# Mutating a nanobody against a WH1 domain-containing protein

Target, a WH1 domain-containing protein: LSNSESSICQVRATVMVYDDTNKRWVPVGSDSPAFSRIQIYHNPATNTYRVVGRKMQADQQVVINCPIIKGMKYNQATPNFHQWRDARQVWGLNFGSKDDAALFAKSMMHALEAVSQGSI

Starting nanobody, numbered sequentially along the chain: QVQLVESGGGMVQPGGSLRLSCAASGFTISDSYLSWVRRAPGKGPEWVSTILNTDIVTYYADSVKGRFTISRDNAKNTLYLQMNSLKPEDTALYYCARGPIGEDGKLVIDHWGQGTQVTVSS

This is the structural model for those sequences.
């Protein structure tokens, strides 16, 4: 499956999920400060997109694998912190720079437009 | 010139509270990753807490989770550590530190303060 995909974007960010019970953002994959490598993959056979994030150090553990689907709302809450919801969780990315944040946002909007037009 | 100056340490009884301050100069703290690191007598440095370049993302060592809160006031260019429910094992010299996350994805500290002493004893 991943062999048929190509990356359209690669940035560094800390992956967060919102803990609704405690009303706070919680980092995924590490209890200490760390970047993950965050990519948007495109599958040209199905014209689908997903966000995949891997730890940069610890065996490249996957910390996010989130399909980008029609109707998903992407919120640029601050210049360095963007968020969205899937069926199970509210995801957040804390980018190390505004340039990475802007690049990821552009790529996300491209993916969202592509899936909204019914492209496979 | 980058400087980090800690204050607010002192002697407190177990169960007490202290708030540490770290005044920063020579750079803008809102653009930086900031940490507290402590060194207990006879021990090496122990990472305590980090706040990233937003107030949203904070990290804590397991030994202090739920008791300590890292924060900053960007207008005053100052980092804080609120320490509650203090224990004798929290006795240490507490350092304010600045540093990015490096190419390997781990925290890299490039500047340290002089430290402020916290002593928790009855």
């Amino acid at each position: 499956l991943s062999n048929s995909e190509s990356s359209i974007c690669q940035v560094r960010a800390t992956v967060m999920v919102y803990d609704d019970t405690n009303k706070r953002w919680v980092p995924v994959g590490s209890d200490s400060p760390a970047f993950s490598r965050i990519q948007i993959y495109h599958n040209p056979a199905t014209n689908t997109y997903r966000v995949v994030g891997r730890k940069m150090q610890a065996d490249q553990q996957v910390v996010i694998n989130c399909p980008i689907i029609k109707g998903m709302k992407y919120n640029q809450a601050t210049p360095n912190f963007h968020q969205w919801r899937d069926a199970r969780q509210v995801w957040g990315l804390n980018f190390g720079s505004k340039d990475d944040a802007a690049l990821f946002a552009k790529s996300m909007m491209h993916a969202l437009e592509a899936v909204s037009q019914g492209s496979i | 010139q980058v400087q980090l100056v800690e204050s607010g340490g002192g002697m407190v009884q177990p169960g007490g509270s202290l708030r540490l301050s770290c005044a920063a100069s020579g750079f803008t703290i809102s653009d930086s990753y900031l940490s507290w690191v402590r060194r207990a007598p006879g021990k090496g440095p122990e990472w305590v807490s980090t706040i990233l370049n937003t107030d949203i993302v904070t990290y804590y060592a397991d030994s202090v989770k739920g008791r300590f809160t890292i924060s900053r006031d960007n207008a005053k260019n100052t980092l804080y550590l609120q320490m509650n429910s203090l224990k004798p094992e929290d006795t240490a010299l507490y350092y304010c530190a600045r540093g990015p996350i490096g190419e390997d994805g781990k925290l890299v500290i490039d500047h340290w303060g002089q430290g402020t002493q916290v002593t928790v004893s009855s």

All structures and outcomes here are computed, not measured experimentally.

## T54S

What is the expected binding outcome of T54S?

Prediction: Much stronger binding than the start. In the binder's CDR2, serine keeps threonine's hydrogen bond to target N94, while binder Y33 gains contact with target G96 and binder N53 with target N80. Removing a methyl group may let the loop settle closer. T54S is carried forward.

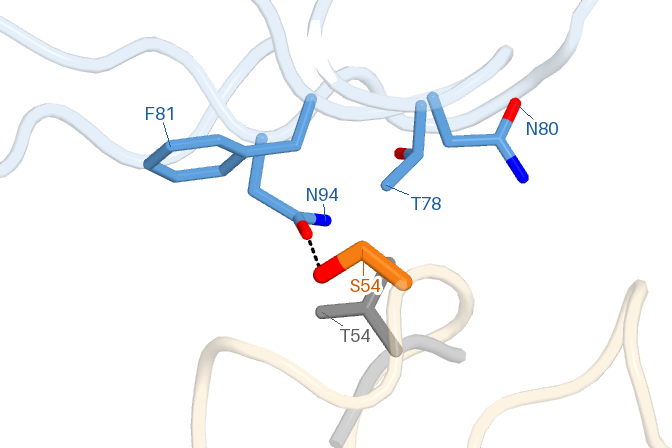
T54S near target T78, N80, F81 and N94, with the old side chain gray, the new orange and target residues blue. The close-ups each come from a single predicted structure, whose polar contacts are dashed; some don't hold up in repeat predictions, and the text doesn't count them.

## Y33P and V57T

Would one anticipate this mutant binding less well than the best design so far?

Prediction: Yes, much weaker binding is anticipated. Y33 in CDR1 touches target F35 and hydrogen-bonds to the target's G96 backbone; V57 in CDR2 rests against target M16, F81 and N94. Proline removes the aromatic ring and threonine adds polarity. Either could hurt, but the mutant cannot be placed reliably.

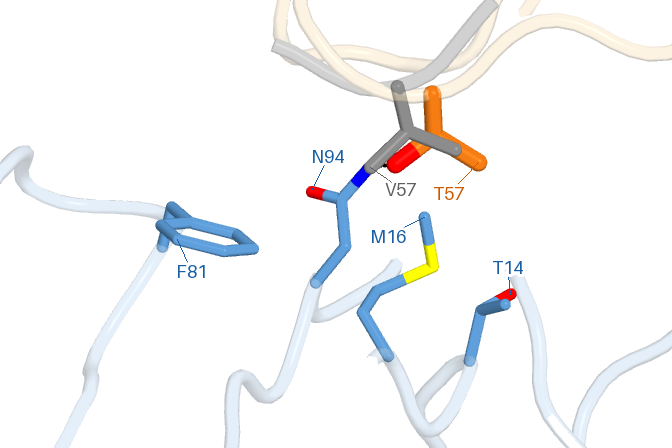
V57T near target T14, M16, F81 and N94.

## Y59V

Is binding gained or reduced with Y59V?

Prediction: Reduced. This CDR2 tyrosine lies across target P27, D31, S32 and P33. Valine reaches only the prolines, suggesting it is too short, and binder Y33 also loses its hold on target G96.

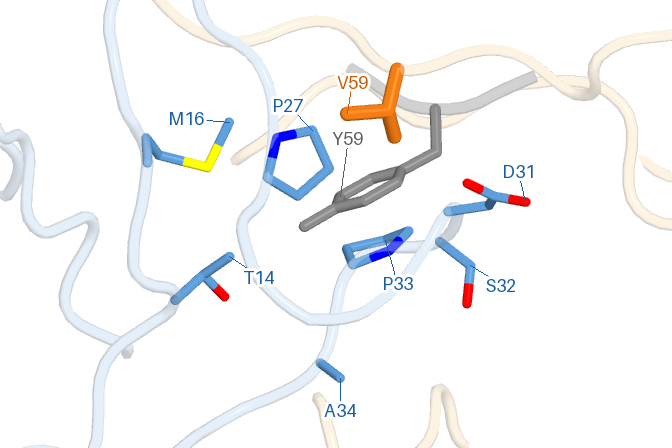
Y59V near target P27, D31, S32 and P33.

## G105L

Should G105L be considered a gain-of-binding mutation?

Prediction: No, it loses binding heavily. G105 in CDR3 forms a backbone-to-backbone hydrogen bond with target F35. Leucine may crowd that approach or disfavor the backbone shape, although the mutant's position is uncertain.

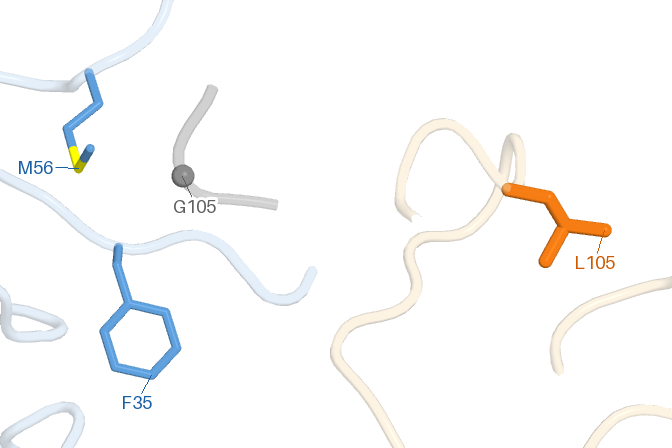
G105L laid onto the earlier design's pose, near target F35 and M56.

## S54M

Should I worry about what S54M does to binding?

Prediction: Yes, binding should worsen greatly. Binder S54 hydrogen-bonds to N94 on a target strand. Methionine is longer and lacks the hydroxyl, a plausible mismatch, but no dependable complex emerges to show it.

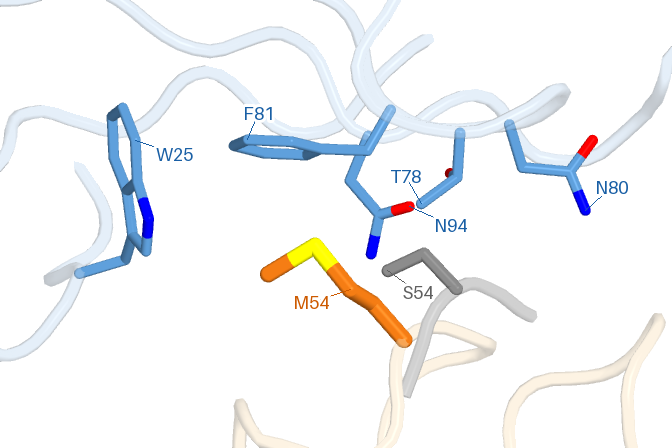
S54M near target W25, T78, N80, F81 and N94.

## I101Y

Would I101Y bind less well than the best design so far?

Prediction: Yes, far less well. I101 in CDR3 touches target R12 and F35. Tyrosine keeps F35 but trades R12 for target A34, and binder Y33 switches its hydrogen bond from target G96 to N94. The larger ring may disturb the neighboring fit.

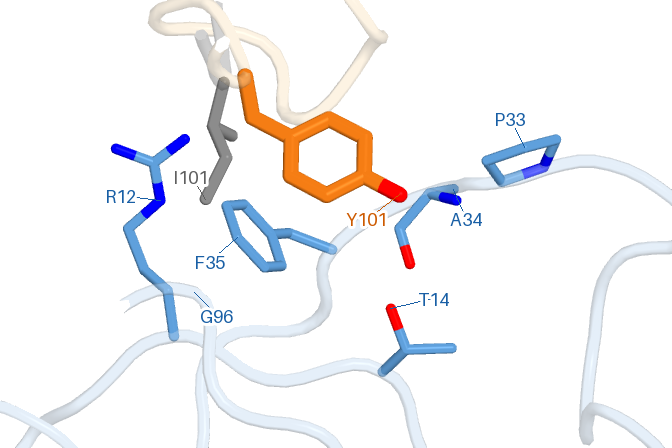
I101Y near target R12, A34, F35 and G96.

## L52Y

What is the expected binding outcome of L52Y?

Prediction: Probably greatly diminished binding. L52 in CDR2 sits against target N94. A rigid tyrosine ring may not fit there, though the mutant's placement is unresolved.

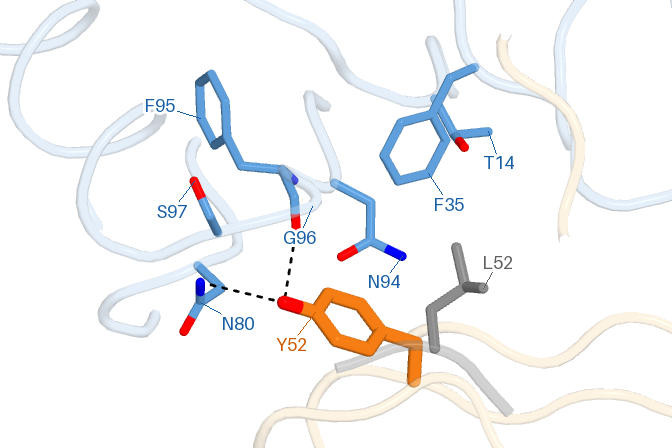
L52Y near target T14, F35 and N94.

## Y33E and I56F

Would one anticipate weaker binding from this pair?

Prediction: Yes, much weaker. Binder E33 makes no lasting contact where tyrosine holds target F35 and G96, and hydrogen bonds from binder N53 and G105 are lost. In CDR2, F56 meets target W25 and F81 as isoleucine does. Y33E looks the likelier cause, but neither mutation is tested alone.

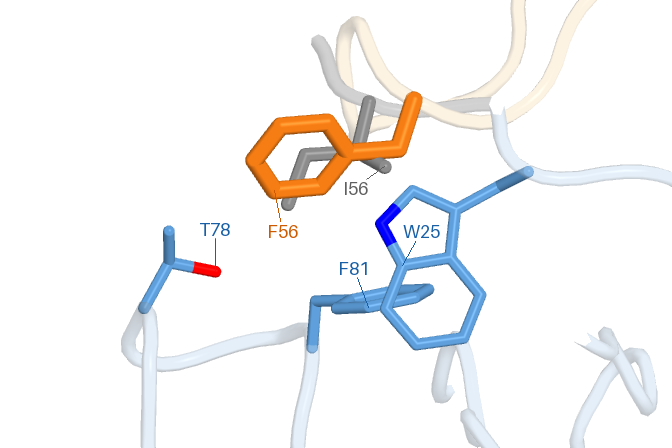
I56F near target W25, T78 and F81.

## Y59T and I101L

Is binding gained or reduced with Y59T and I101L?

Prediction: Greatly reduced. Binder T59, like valine, loses target D31 and S32. Binder L101 loses target R12 and only grazes P33, A34 and F35. Both positions pack less fully, so either may contribute.

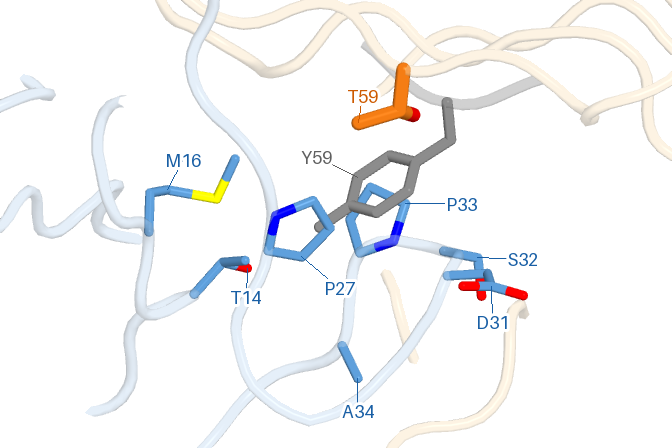
Y59T near target P27, D31, S32 and P33.

## S54H

Should S54H be considered a gain-of-binding mutation?

Prediction: No, binding falls sharply. Histidine replaces the serine that bonds to target N94, and the resulting complex is uncertain. With threonine and methionine also trailing serine, space here seems limited.

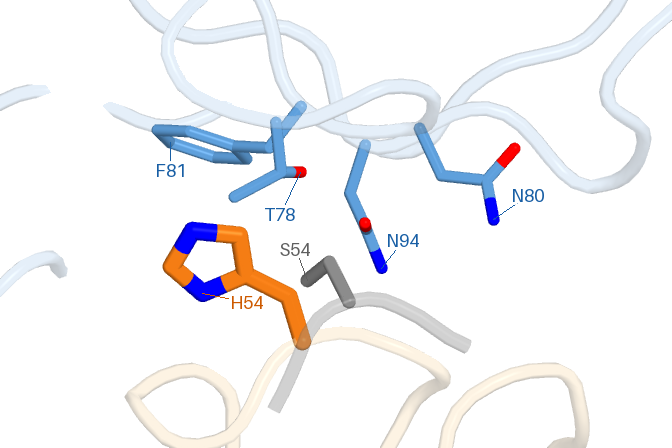
S54H near target T78, N80, F81 and N94.

## I101N and K106S

Should I worry about this pair?

Prediction: Yes, binding should be far worse. In CDR3, I101 contacts target R12 and F35, and K106 contacts target Q57. Asparagine is less hydrophobic and serine shorter, but without a trustworthy structure the cause stays open.

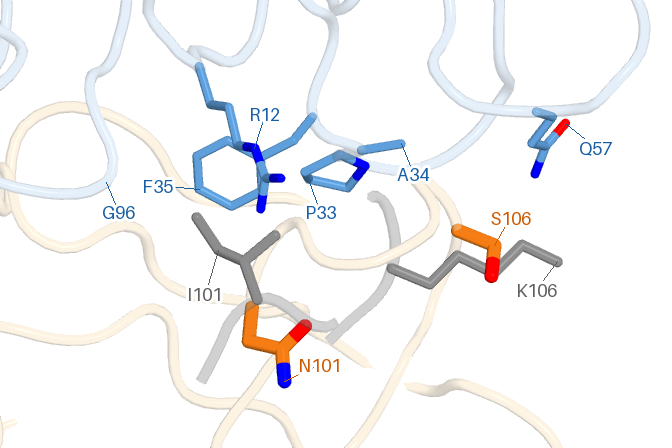
I101N and K106S near target R12, F35 and Q57.

## Y59E

Would Y59E bind less well than the best design so far?

Prediction: Yes, far less well. Glutamate removes the ring spanning target P27 and P33 and could be repelled by target D31. Its actual contacts cannot be modelled reliably.

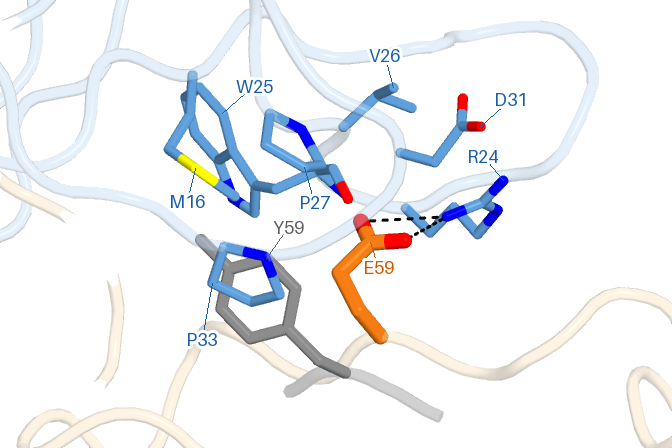
Y59E near target P27, D31 and P33.

## I56F and I101G

What is the expected binding outcome of this mutant?

Prediction: Probably much diminished binding. Glycine removes the binder side chain touching target R12 and F35, while phenylalanine adds bulk beside target W25 and F81. The complex is uncertain, and the effects cannot be separated.

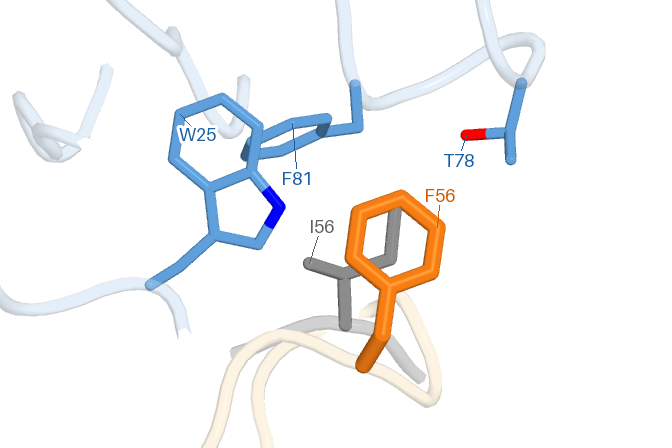
I56F near target W25, T78 and F81.

## G102D

Would one anticipate weaker binding with G102D?

Prediction: Yes, weaker binding is anticipated. This CDR3 position only brushes target R12 before and after, so the contacts do not explain the loss.

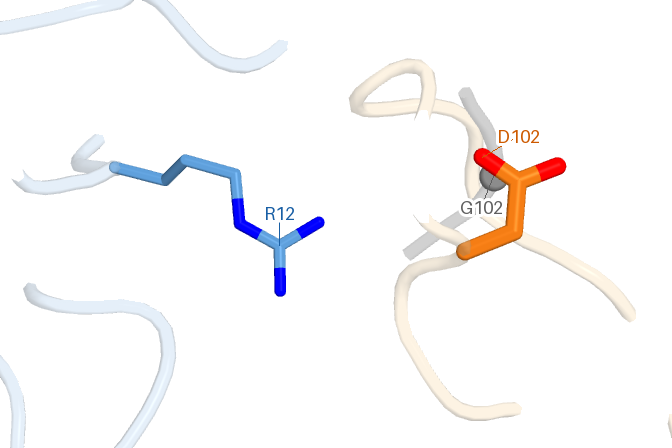
G102D near target R12.

## Y33H and E103D

Is binding gained or reduced with Y33H and E103D?

Prediction: Gained, by a large margin. Binder H33 keeps tyrosine's contacts with target F35 and G96, including the hydrogen bond. D103 in CDR3, like glutamate, only skims target M56. Binder D31 gains packing against target K98 and binder S54 against target N80, while binder N53 loses a bond to target G96. The smaller ring may allow a closer fit, but neither mutation can take sole credit. Both are carried forward.

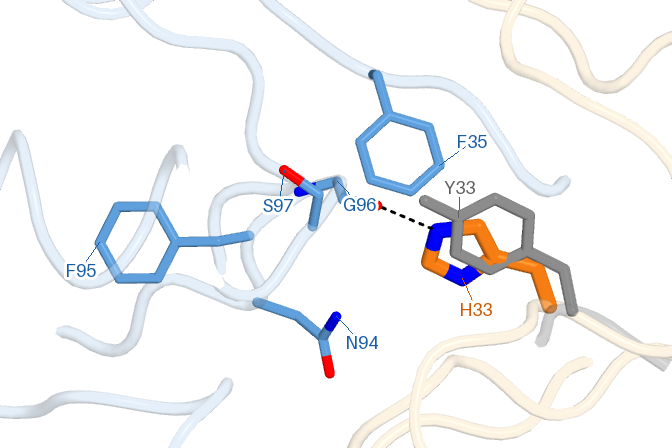
Y33H near target F35, N94 and G96.

## H33Y and S54N

Should this be considered a gain-of-binding mutant?

Prediction: No, it loses binding heavily. The restored binder Y33 bonds to target N94 instead of G96. Binder N54 keeps its bond to target N94 but leans on F81 rather than N80. Added bulk at either position may be responsible.

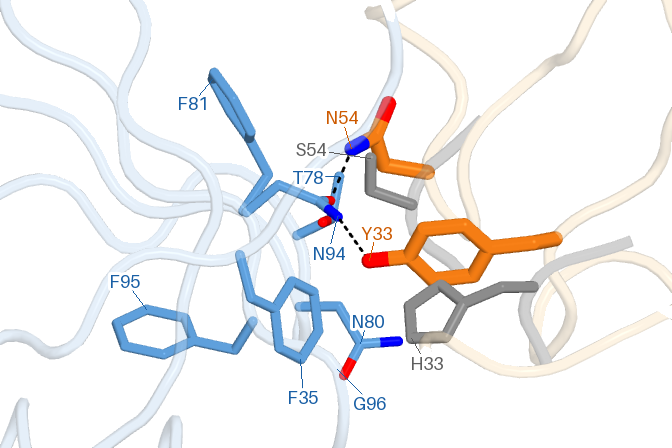
H33Y and S54N near target F35, N80, F81, N94 and G96.

## D31E

Should I worry about D31E in the binder?

Prediction: No, it seems to leave binding alone. This CDR1 aspartate hydrogen-bonds to target N80 and the K98 backbone. Glutamate instead forms a salt bridge with target K98, apparently an even trade. The binder keeps D31.

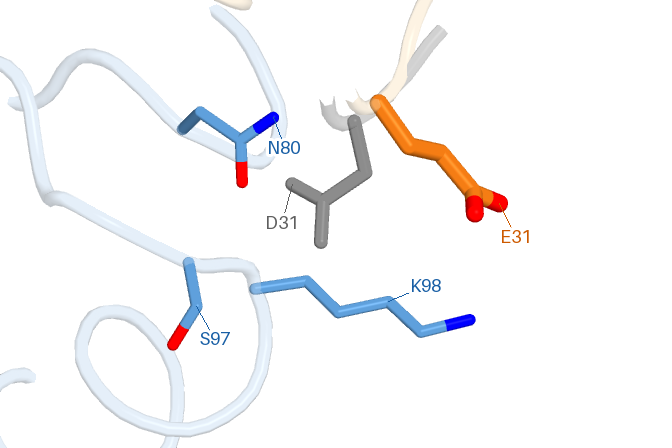
D31E near target N80, S97 and K98.

## D55G and G99N

Would this mutant bind less well than the best design so far?

Prediction: Yes, less well. Neither position, in CDR2 and CDR3 respectively, steadily touches the target before or after. Yet the binder shifts, and its H33 loses target F35 and the bond to G96, suggesting an indirect effect on loop shape.

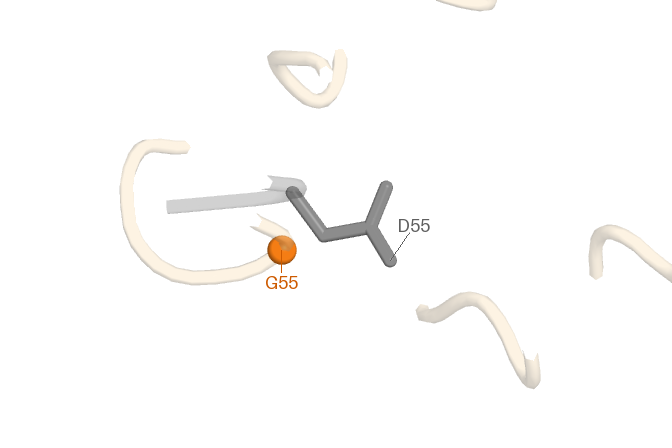
D55G, with no target residue close enough to be drawn.

## The resulting design

The best design overall carries T54S, Y33H and E103D, and is predicted to bind far better than the start.

Final sequence: QVQLVESGGGMVQPGGSLRLSCAASGFTISDSHLSWVRRAPGKGPEWVSTILNSDIVTYYADSVKGRFTISRDNAKNTLYLQMNSLKPEDTALYYCARGPIGDDGKLVIDHWGQGTQVTVSS

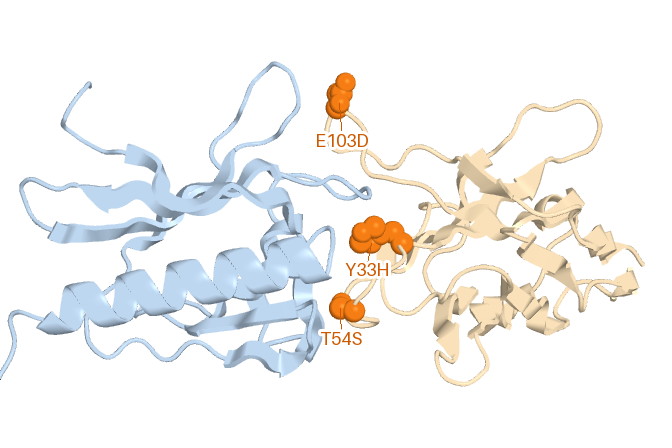
The final complex, with the target pale blue, the binder pale orange and the mutated side chains as orange spheres.

## What this target wants

The predictions favor a small hydrogen-bonding serine at binder position 54, beside target N94. At 33 they favor a ring that touches target F35 and bonds to the G96 backbone, with histidine doing best in the company of D103. Binder Y59 supplies a broad ring across target P27 and P33, and binder I101 a branched hydrophobic side chain against target R12 and F35. Aliphatic L52, I56 and V57 complete the binder's packing, N53 adds hydrogen bonds, and position 31 accepts either acidic residue.

The predictions disfavor added bulk at binder positions 52, 54 and 105, short or acidic side chains at 59, and aspartate at 102. Even positions with little target contact deserve caution.